The starting design was an antibody Fv modelled against a BMC domain-containing protein from Bacillota, and it sat on that target almost entirely through its VH loops.

Target sequence: MKGTALGLIETVGLTAAVTALDAACKTADVTLVGYEKVIGAGKAVSVAIQVVGEVAAVQAAVNAGAAAGGRVGKVLAARVIPRPHEEVDQLIKKFEKNLKKEEKKEE

Starting design: VH: QVQLQESGPGLVKPSETLSVTCTVSGGEVDEFLIAWGWIRQPPGKGLEWIGSIIGEALTYYNPSLKSRVTISVDTSKNQFSLKLSSVTAADTAVYYCARARVIVRPGGGGLQVDAIRHWGQGTLVTVSS VL: DIQMTQSPSTLSASVGDSVTITCRASQSISSYLAWYQQKPGKAPKLLIYKASTLRSGVPSRFSGSGSGTEFTLTISSLQPDDFATYYCQQNYNYPYTFGQGTKLEIK

Computed backbone of the complex, before any changes:
């Protein structure tokens, strides 16, 4: 987490999100730290995935993930935050907590 | 607590289409990073992985069955289904539905389907004239 | 396709014995191997995942080991409840193949 960039990819639907995440994780050494499923107006579903790693790795992963997701669905956003602010650290920690809760529920 | 329940026809005639439905309770069929799968077991024999679906449309099928298999999701009924076309007596089996988490491989390996933690109780489908 | 070969096909043992079941993969699957127990008329139950991690609630007399192409399931101090059929499954790559099974019978 320290000295790391945050990558964000948001897609319409689950299929595009899975495809984006797979491509991101195959392209570069990044770690999934969270995701959020949001149900919007008209029951449209979006999924935002959050990955972390070195700046260059996150840039490559987000680029590849957004391209792959865009080939099978709609990408709403793709961003890299190269860690300019300590409030981002708290957001990353919150994402990691939420992800661990979901994994523990499977046990 | 997630639970899976198969429902199917019991008996199917040769050359017709076998259809089995899995109803999900205690969870949602549109949960992110879940693989919904089908496995079968002929009486007295071993387990055979048929295929799985991730999300709405990302399907993976056993190549030995690929041309005959369709797996689909119905979010309005919280169900997922298996269709197997052109059946013969060799397709007689207990059919299980399954739920497994999709996880990220460490070290840039992409995604994988984890071990199956949730199974339905199974439903026997017999192919006979 | 990755072929999974179990040995032996049938194993006879007495309560209190220790037994070992072997699973061999046709190519390396790293540690992406699971073991299941199945009793007649019932669905399989997951015992071990990632080759050696016991699922919560599985007795400690069950243990798994191995990586690459060779894997073992060991059951120490057999109990009456352990007489069942055991399957390995690789979850390294699609299609996710099973071994043919090992039936553990009371001597």

Numbering runs sequentially along each chain. Binder residues are marked VH or VL, and all others belong to the target. Every structure and outcome here was computed, and none has been checked by experiment.

In CDR-H1, VH F32 lay in a hydrophobic patch formed by the target's helical L14, A17 and V18 and its strand residues Y35, V47 and I49, with VH L33 alongside on L21 and Y35. CDR-H2 met L14, T15 and V18. CDR-H3 followed the same helix, where VH L111 lay against L21 and D22 and made a backbone hydrogen bond to D22. VH R99, R101 and R117 formed salt bridges with the acidic C-terminal end of the target, at E106 or E107.

## Design 1: VH 32 and 56

With VH F32W and E56T, predicted binding was reduced. The tryptophan kept most of the hydrophobic patch but lost target I49, and VH L33 came away from L21. The threonine still hydrogen-bonded to T15 but gave up the glutamate's bonds to the backbone of L14 and T15. A poorer fit for the larger ring or the lost hydrogen bonds could each have been responsible.

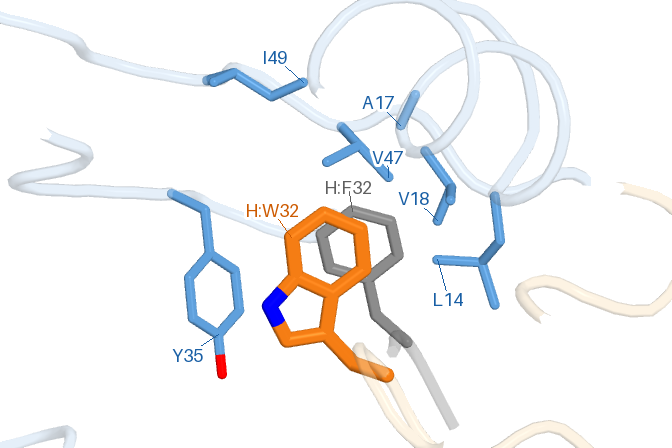
VH F32W among target L14, A17, V18, Y35, V47 and I49, with the old side chain gray, the new one orange and target residues blue. Here and below, any dashes link polar atoms that lie close in one sampled model; some don't hold up in repeat predictions, and the text doesn't count them.

## Design 2: VH 31 and 33

VH E31R with L33F was predicted to bind more weakly. The arginine replaced like-charge proximity to target E102 and E106 with salt bridges, but it came close to K105, and VH R101 lost its own bridge to E106. The phenylalanine traded L21 for L32. The charge reversal may have partly displaced an existing interaction, though its effect could not be separated from the altered packing.

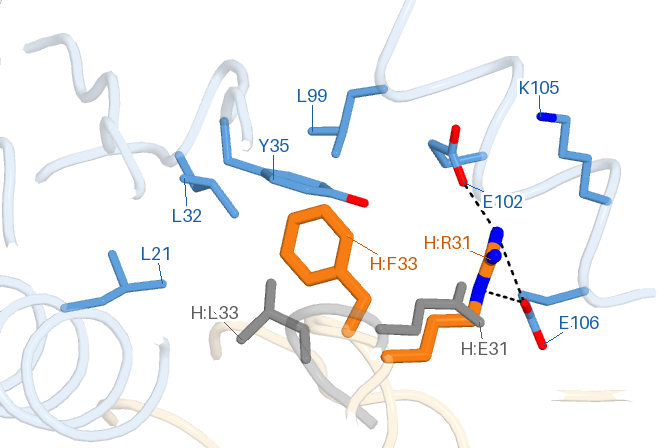
VH L33F and E31R with target L21, L32, Y35, E102, K105 and E106.

## Design 3: VH 33

The modelled interface deteriorated with VH L33I alone. Isoleucine kept target Y35 but no longer reached L21. The two side chains are equally large, so shape probably mattered: leucine branches farther from the backbone and could span both residues.

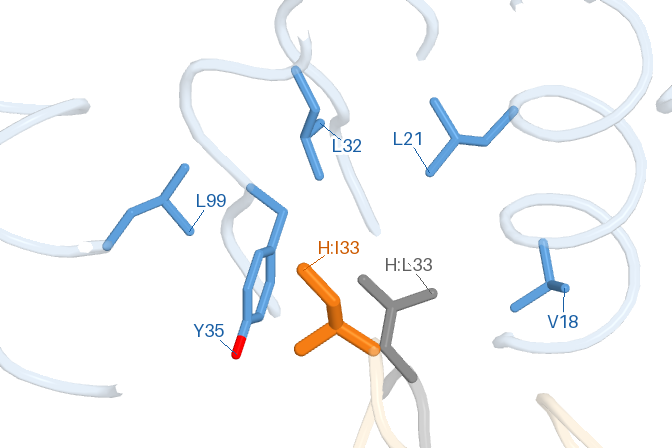
VH L33I near target V18, L21, L32 and Y35.

## Design 4: VH 33, 107, 108 and VL 56

Combining VH L33E, G107L and G108H with VL S56R made predicted binding much weaker. VH E33 lost target L21 and put a charge beside a hydrophobic surface, a plausible cost. VH H108 found no lasting partner. New contacts from VH L107 to C25, A28 and D29, and from VL R56 to E107, did not rescue the combination.

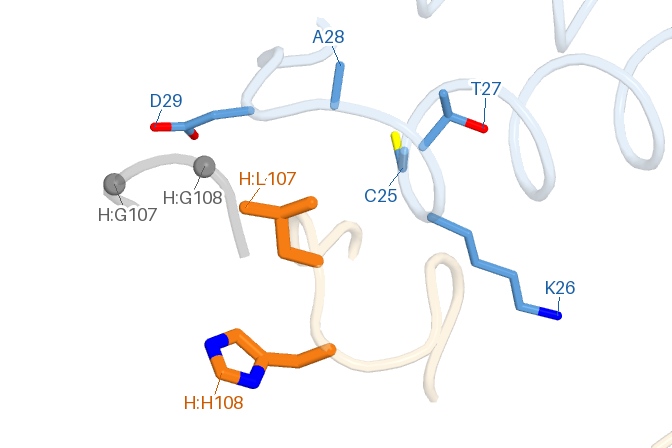
VH G107L and G108H beside target C25 to D29, with the old binder laid onto the new pose.

## Design 5: VH 54 and 55

VH I54W and G55Y together were expected to hurt binding. The tryptophan rested on target V18 as the isoleucine had, and the tyrosine gained L14, which the glycine had only grazed. These contacts did not explain the decline, though adjacent large rings may have strained CDR-H2.

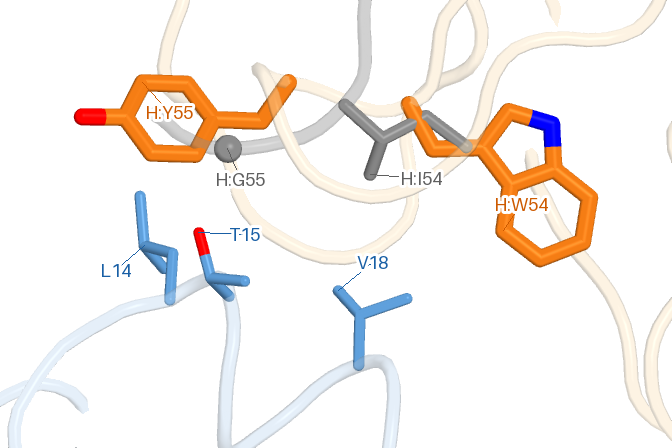
VH G55Y and I54W with target L14, T15 and V18.

## Design 6: VH 108

VH G108R improved predicted binding and became the best design so far. The glycine had only skimmed the end of the target helix and the loop after it, whereas the arginine lay along K26, T27, A28 and D29. VH L58 also gained contact with D22. No salt bridge appeared at the new arginine, so the benefit probably came from its long side chain covering unused surface.

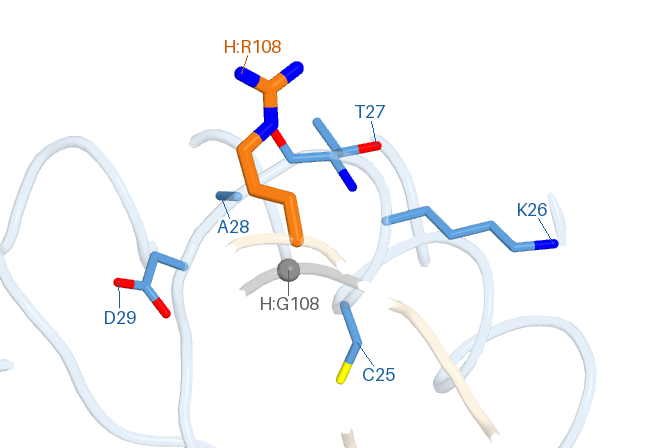
VH G108R beside target C25, K26, T27, A28 and D29.

## Design 7: VH 32 and 110

Adding VH F32I and G110Q to that design sharply reduced predicted binding. The smaller isoleucine touched target K37 but lost A17, V18 and I49. The glutamine reached K26, while the glycine's main-chain hydrogen bond with C25 disappeared, as did the bond from VH L111 to D22 and the VH R101 bridge to E106. Both the hydrophobic anchor and the CDR-H3 backbone seemed less well seated.

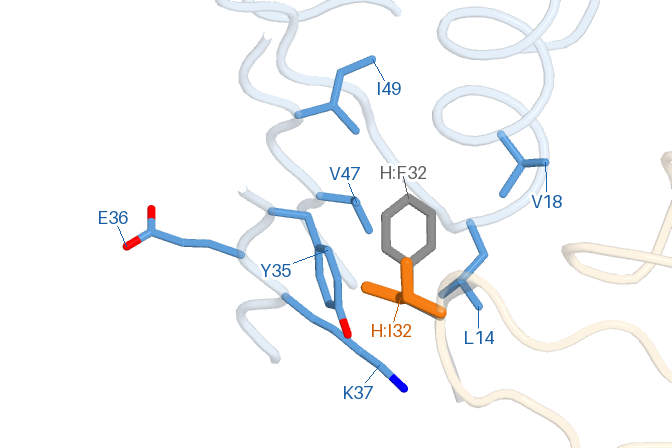
VH F32I with target L14, V18, Y35, K37, V47 and I49.

## Design 8: VH 118

Predicted binding was essentially unchanged by VH H118N, which was not kept. The histidine had only brushed target E106 and the asparagine made no persistent contact, as might be expected at the rim of an interface.

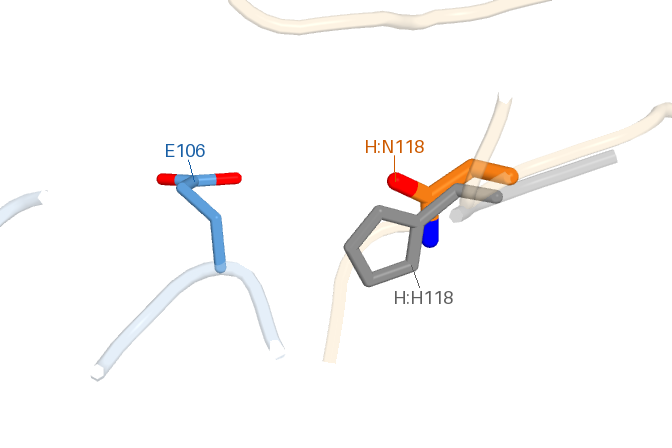
VH H118N near target E106.

## Design 9: VH 32, 107, 108 and 117

VH F32Y, G107N, R108W and R117G together were expected to hurt greatly. The complex could not be modelled reliably, so the new contacts were unknown. The replaced residues had engaged the hydrophobic patch, the stretch from target K26 to D29, and E106 and E107, and no one change could be blamed.

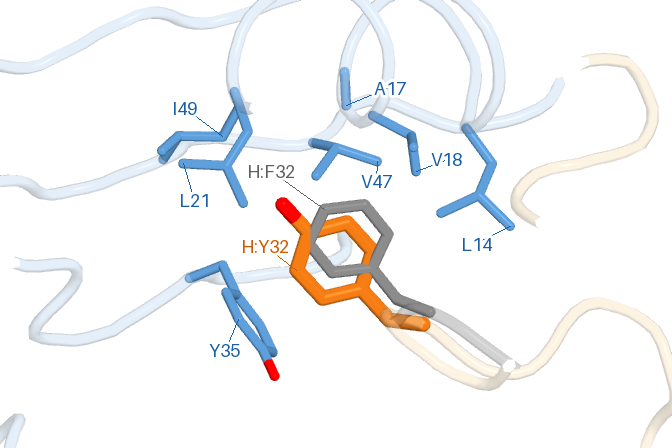
VH F32Y with target L14, A17, V18, L21, Y35, V47 and I49.

## Design 10: VH 55, 107, 108 and 110

The modelled interface deteriorated badly with VH G55D, G107R, R108G and G110P. VH R107 formed a salt bridge with target D29, and VH G108 and G109 made main-chain bonds to V30 and C25. However, the arginine's coverage of K26 to D29 was gone, along with the backbone bonds from VH G110 to C25 and VH L111 to D22. VH D55 exchanged a backbone bond to T15 for contact with nonpolar V18. Proline, which is rigid and has no amide hydrogen, may have helped shift CDR-H3.

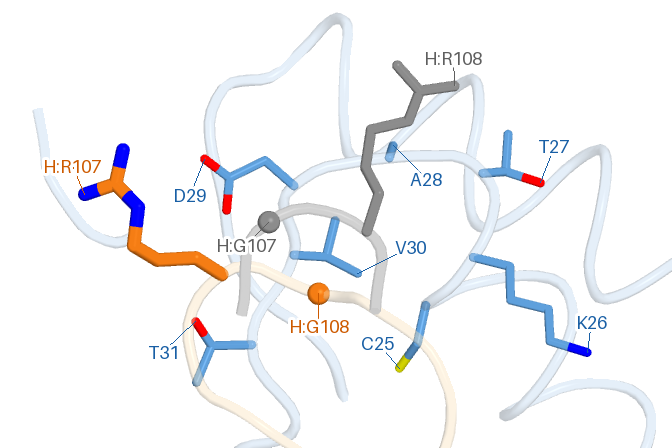
VH R108G and G107R along target C25 to T31.

## Design 11: VH 34, 56, 111 and 117

Predicted binding was far weaker with VH I34N, E56Y, L111H and R117W, and no trustworthy pose emerged. VH I34 and E56 had been marginal contacts in the best design so far, while VH L111 had held target L21 and D22 and VH R117 had paired with E107. Replacing the latter two was the likelier cause, but this was not isolated.

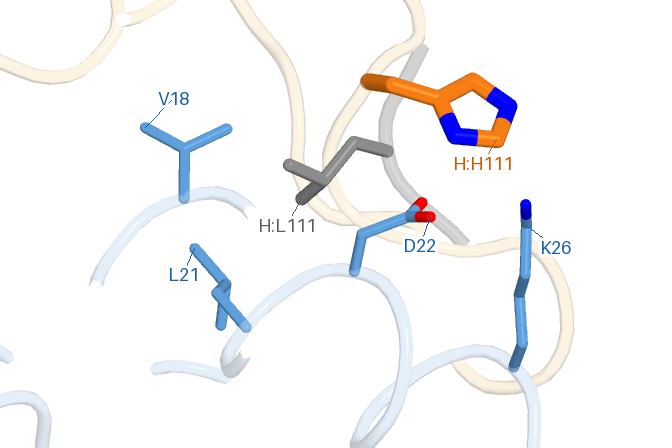
VH L111H with target V18, L21, D22 and K26.

## Design 12: VH 55 and 101

VH G55T with R101Y was predicted to bind more tightly, and both changes were carried forward. The threonine exchanged a backbone bond to target T15 for packing against L14 and V18. The tyrosine gave up a salt bridge to E106 but hydrogen-bonded to it and lay across both E103 and E106. VH R117 gained a bridge to E103, while VH I54 left V18 and VL Y49 lost its bond to E107. Closer packing at either site could have supplied the gain.

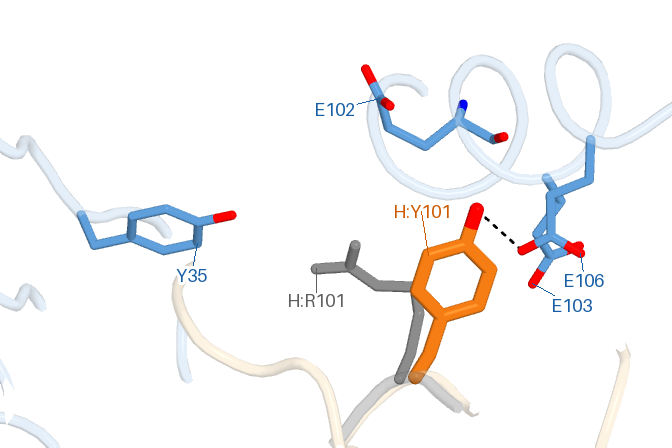
VH R101Y with target Y35, E102, E103 and E106.

## Design 13: VH 55 and 111

On this new base, VH T55I and L111F greatly reduced predicted binding. The isoleucine touched the same target residues as the threonine. The phenylalanine added V18 but lost the backbone bond to D22, while VH G110 lost its bond with C25 and VH R108 left K26. The bulkier ring may have eased CDR-H3 off the helix.

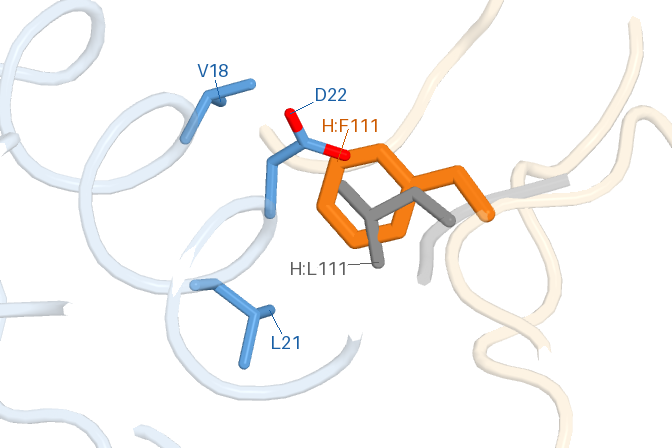
VH L111F with target V18, L21 and D22.

## Design 14: VH 57

VH A57V made no real difference to predicted binding and was left out. Valine met target T15 just as alanine had, and VH L58 lost V18, so the extra bulk apparently bought nothing.

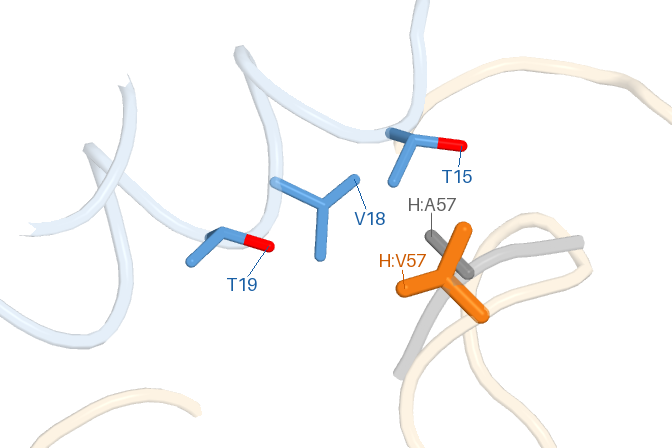
VH A57V near target T15, V18 and T19.

## Design 15: VH 107 and 108

Moving the arginine back one position, through VH G107R and R108G, left predicted binding much weaker. VH R107 kept the backbone bond to target D29 and leaned against that residue, but VH G108 could not cover K26, T27 and A28. VH L111 again lost its bond to D22. Together with design 6, this suggested that the arginine's value depended on its exact position.

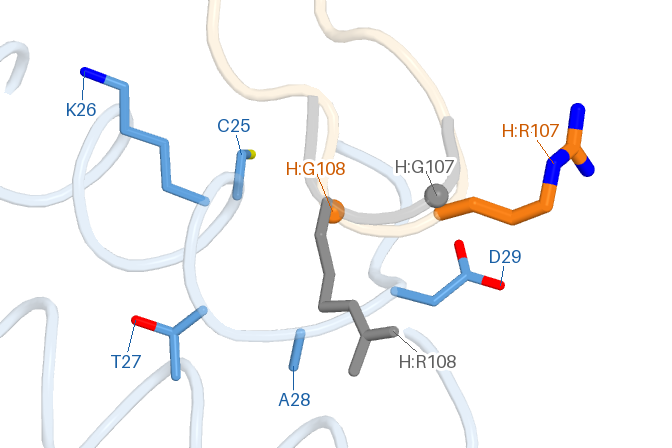
VH R108G and G107R beside target C25 to D29.

## Design 16: VH 35, 56, 60 and 106

The modelled interface improved with VH A35S, E56V, Y60R and P106R, and all four were kept. VH Y60 and P106 had scarcely reached the target. Their replacements formed salt bridges, VH R60 with D22 despite the nearby K26, and VH R106 with D29. VH R106 also lay against T31 and hydrogen-bonded to it. VH S35 and V56 had no stable target contact, so the arginines were the likely contributors, although neither was tried alone.

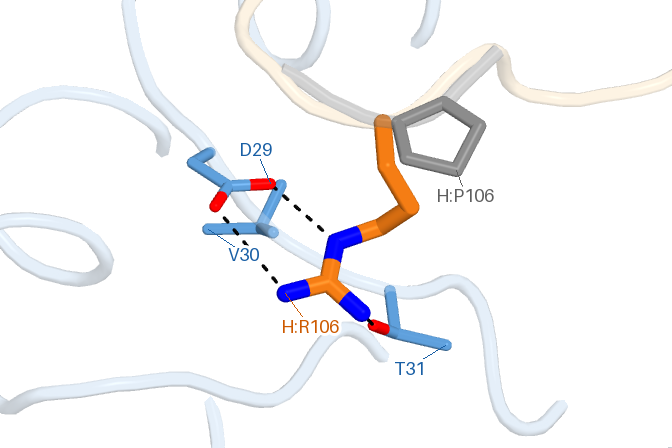
VH P106R with target D29, V30 and T31.

## Design 17: VH 111 and 117

VH L111M with R117K was predicted to bind far more weakly than the best design so far. Methionine, like phenylalanine earlier, added target V18 but lost the backbone bond to D22. Lysine kept the bridge to E107 but lost E103, perhaps because it is shorter than arginine and lacks its broad charged group. VH G109 and R106 also lost hydrogen bonds to C25 and T31, so these conservative changes appeared to unsettle much of the loop.

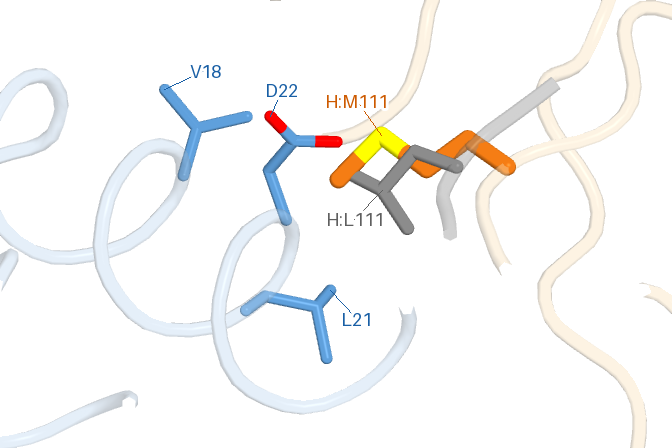
VH L111M with target V18, L21 and D22.

## The final design and the target's preferences

Design 16 was the best overall, with a confidently modelled interface and much stronger predicted binding than the start. It carried VH A35S, G55T, E56V, Y60R, R101Y, P106R and G108R, with VL unchanged.

Final design: VH: QVQLQESGPGLVKPSETLSVTCTVSGGEVDEFLISWGWIRQPPGKGLEWIGSIITVALTRYNPSLKSRVTISVDTSKNQFSLKLSSVTAADTAVYYCARAYVIVRRGRGGLQVDAIRHWGQGTLVTVSS VL: DIQMTQSPSTLSASVGDSVTITCRASQSISSYLAWYQQKPGKAPKLLIYKASTLRSGVPSRFSGSGSGTEFTLTISSLQPDDFATYYCQQNYNYPYTFGQGTKLEIK

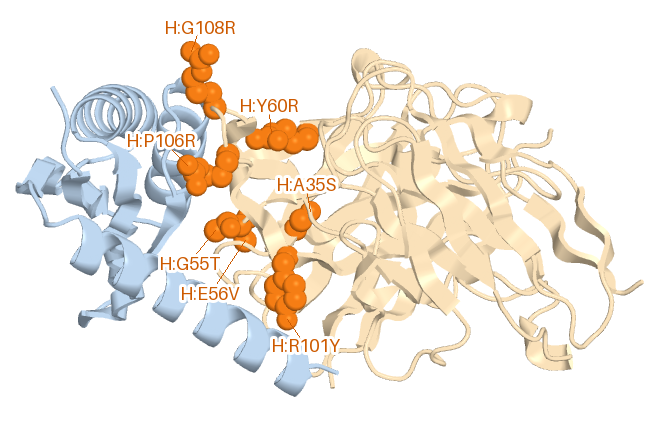
The whole final complex, with the target pale blue, the binder pale orange and side chains that differ from the start as orange spheres.

The predictions favor phenylalanine at VH 32 for the target's hydrophobic patch and leucine at VH 33 to span L21 and Y35. Along the helix, they favor leucine at VH 111 and glycines at VH 107, 109 and 110, whose backbones bond to D29 and C25, with arginine at VH 108 covering K26 to A28. Every design that lost the backbone bond from VH 111 to D22 fared much worse. Of these preferences, only those at VH 33 and 108 rested on single changes.

Around that core, the models favor threonine at VH 55 against L14 and V18, tyrosine at VH 101 against E103 and E106, and arginines at VH 60, 106 and 117 facing D22, D29 and the E103/E107 pair. They argue against paired large aromatics at VH 54 and 55, against moving the arginine from VH 108 to 107, and against accepting an added salt bridge or hydrophobic contact when it costs the backbone hydrogen bonds of CDR-H3.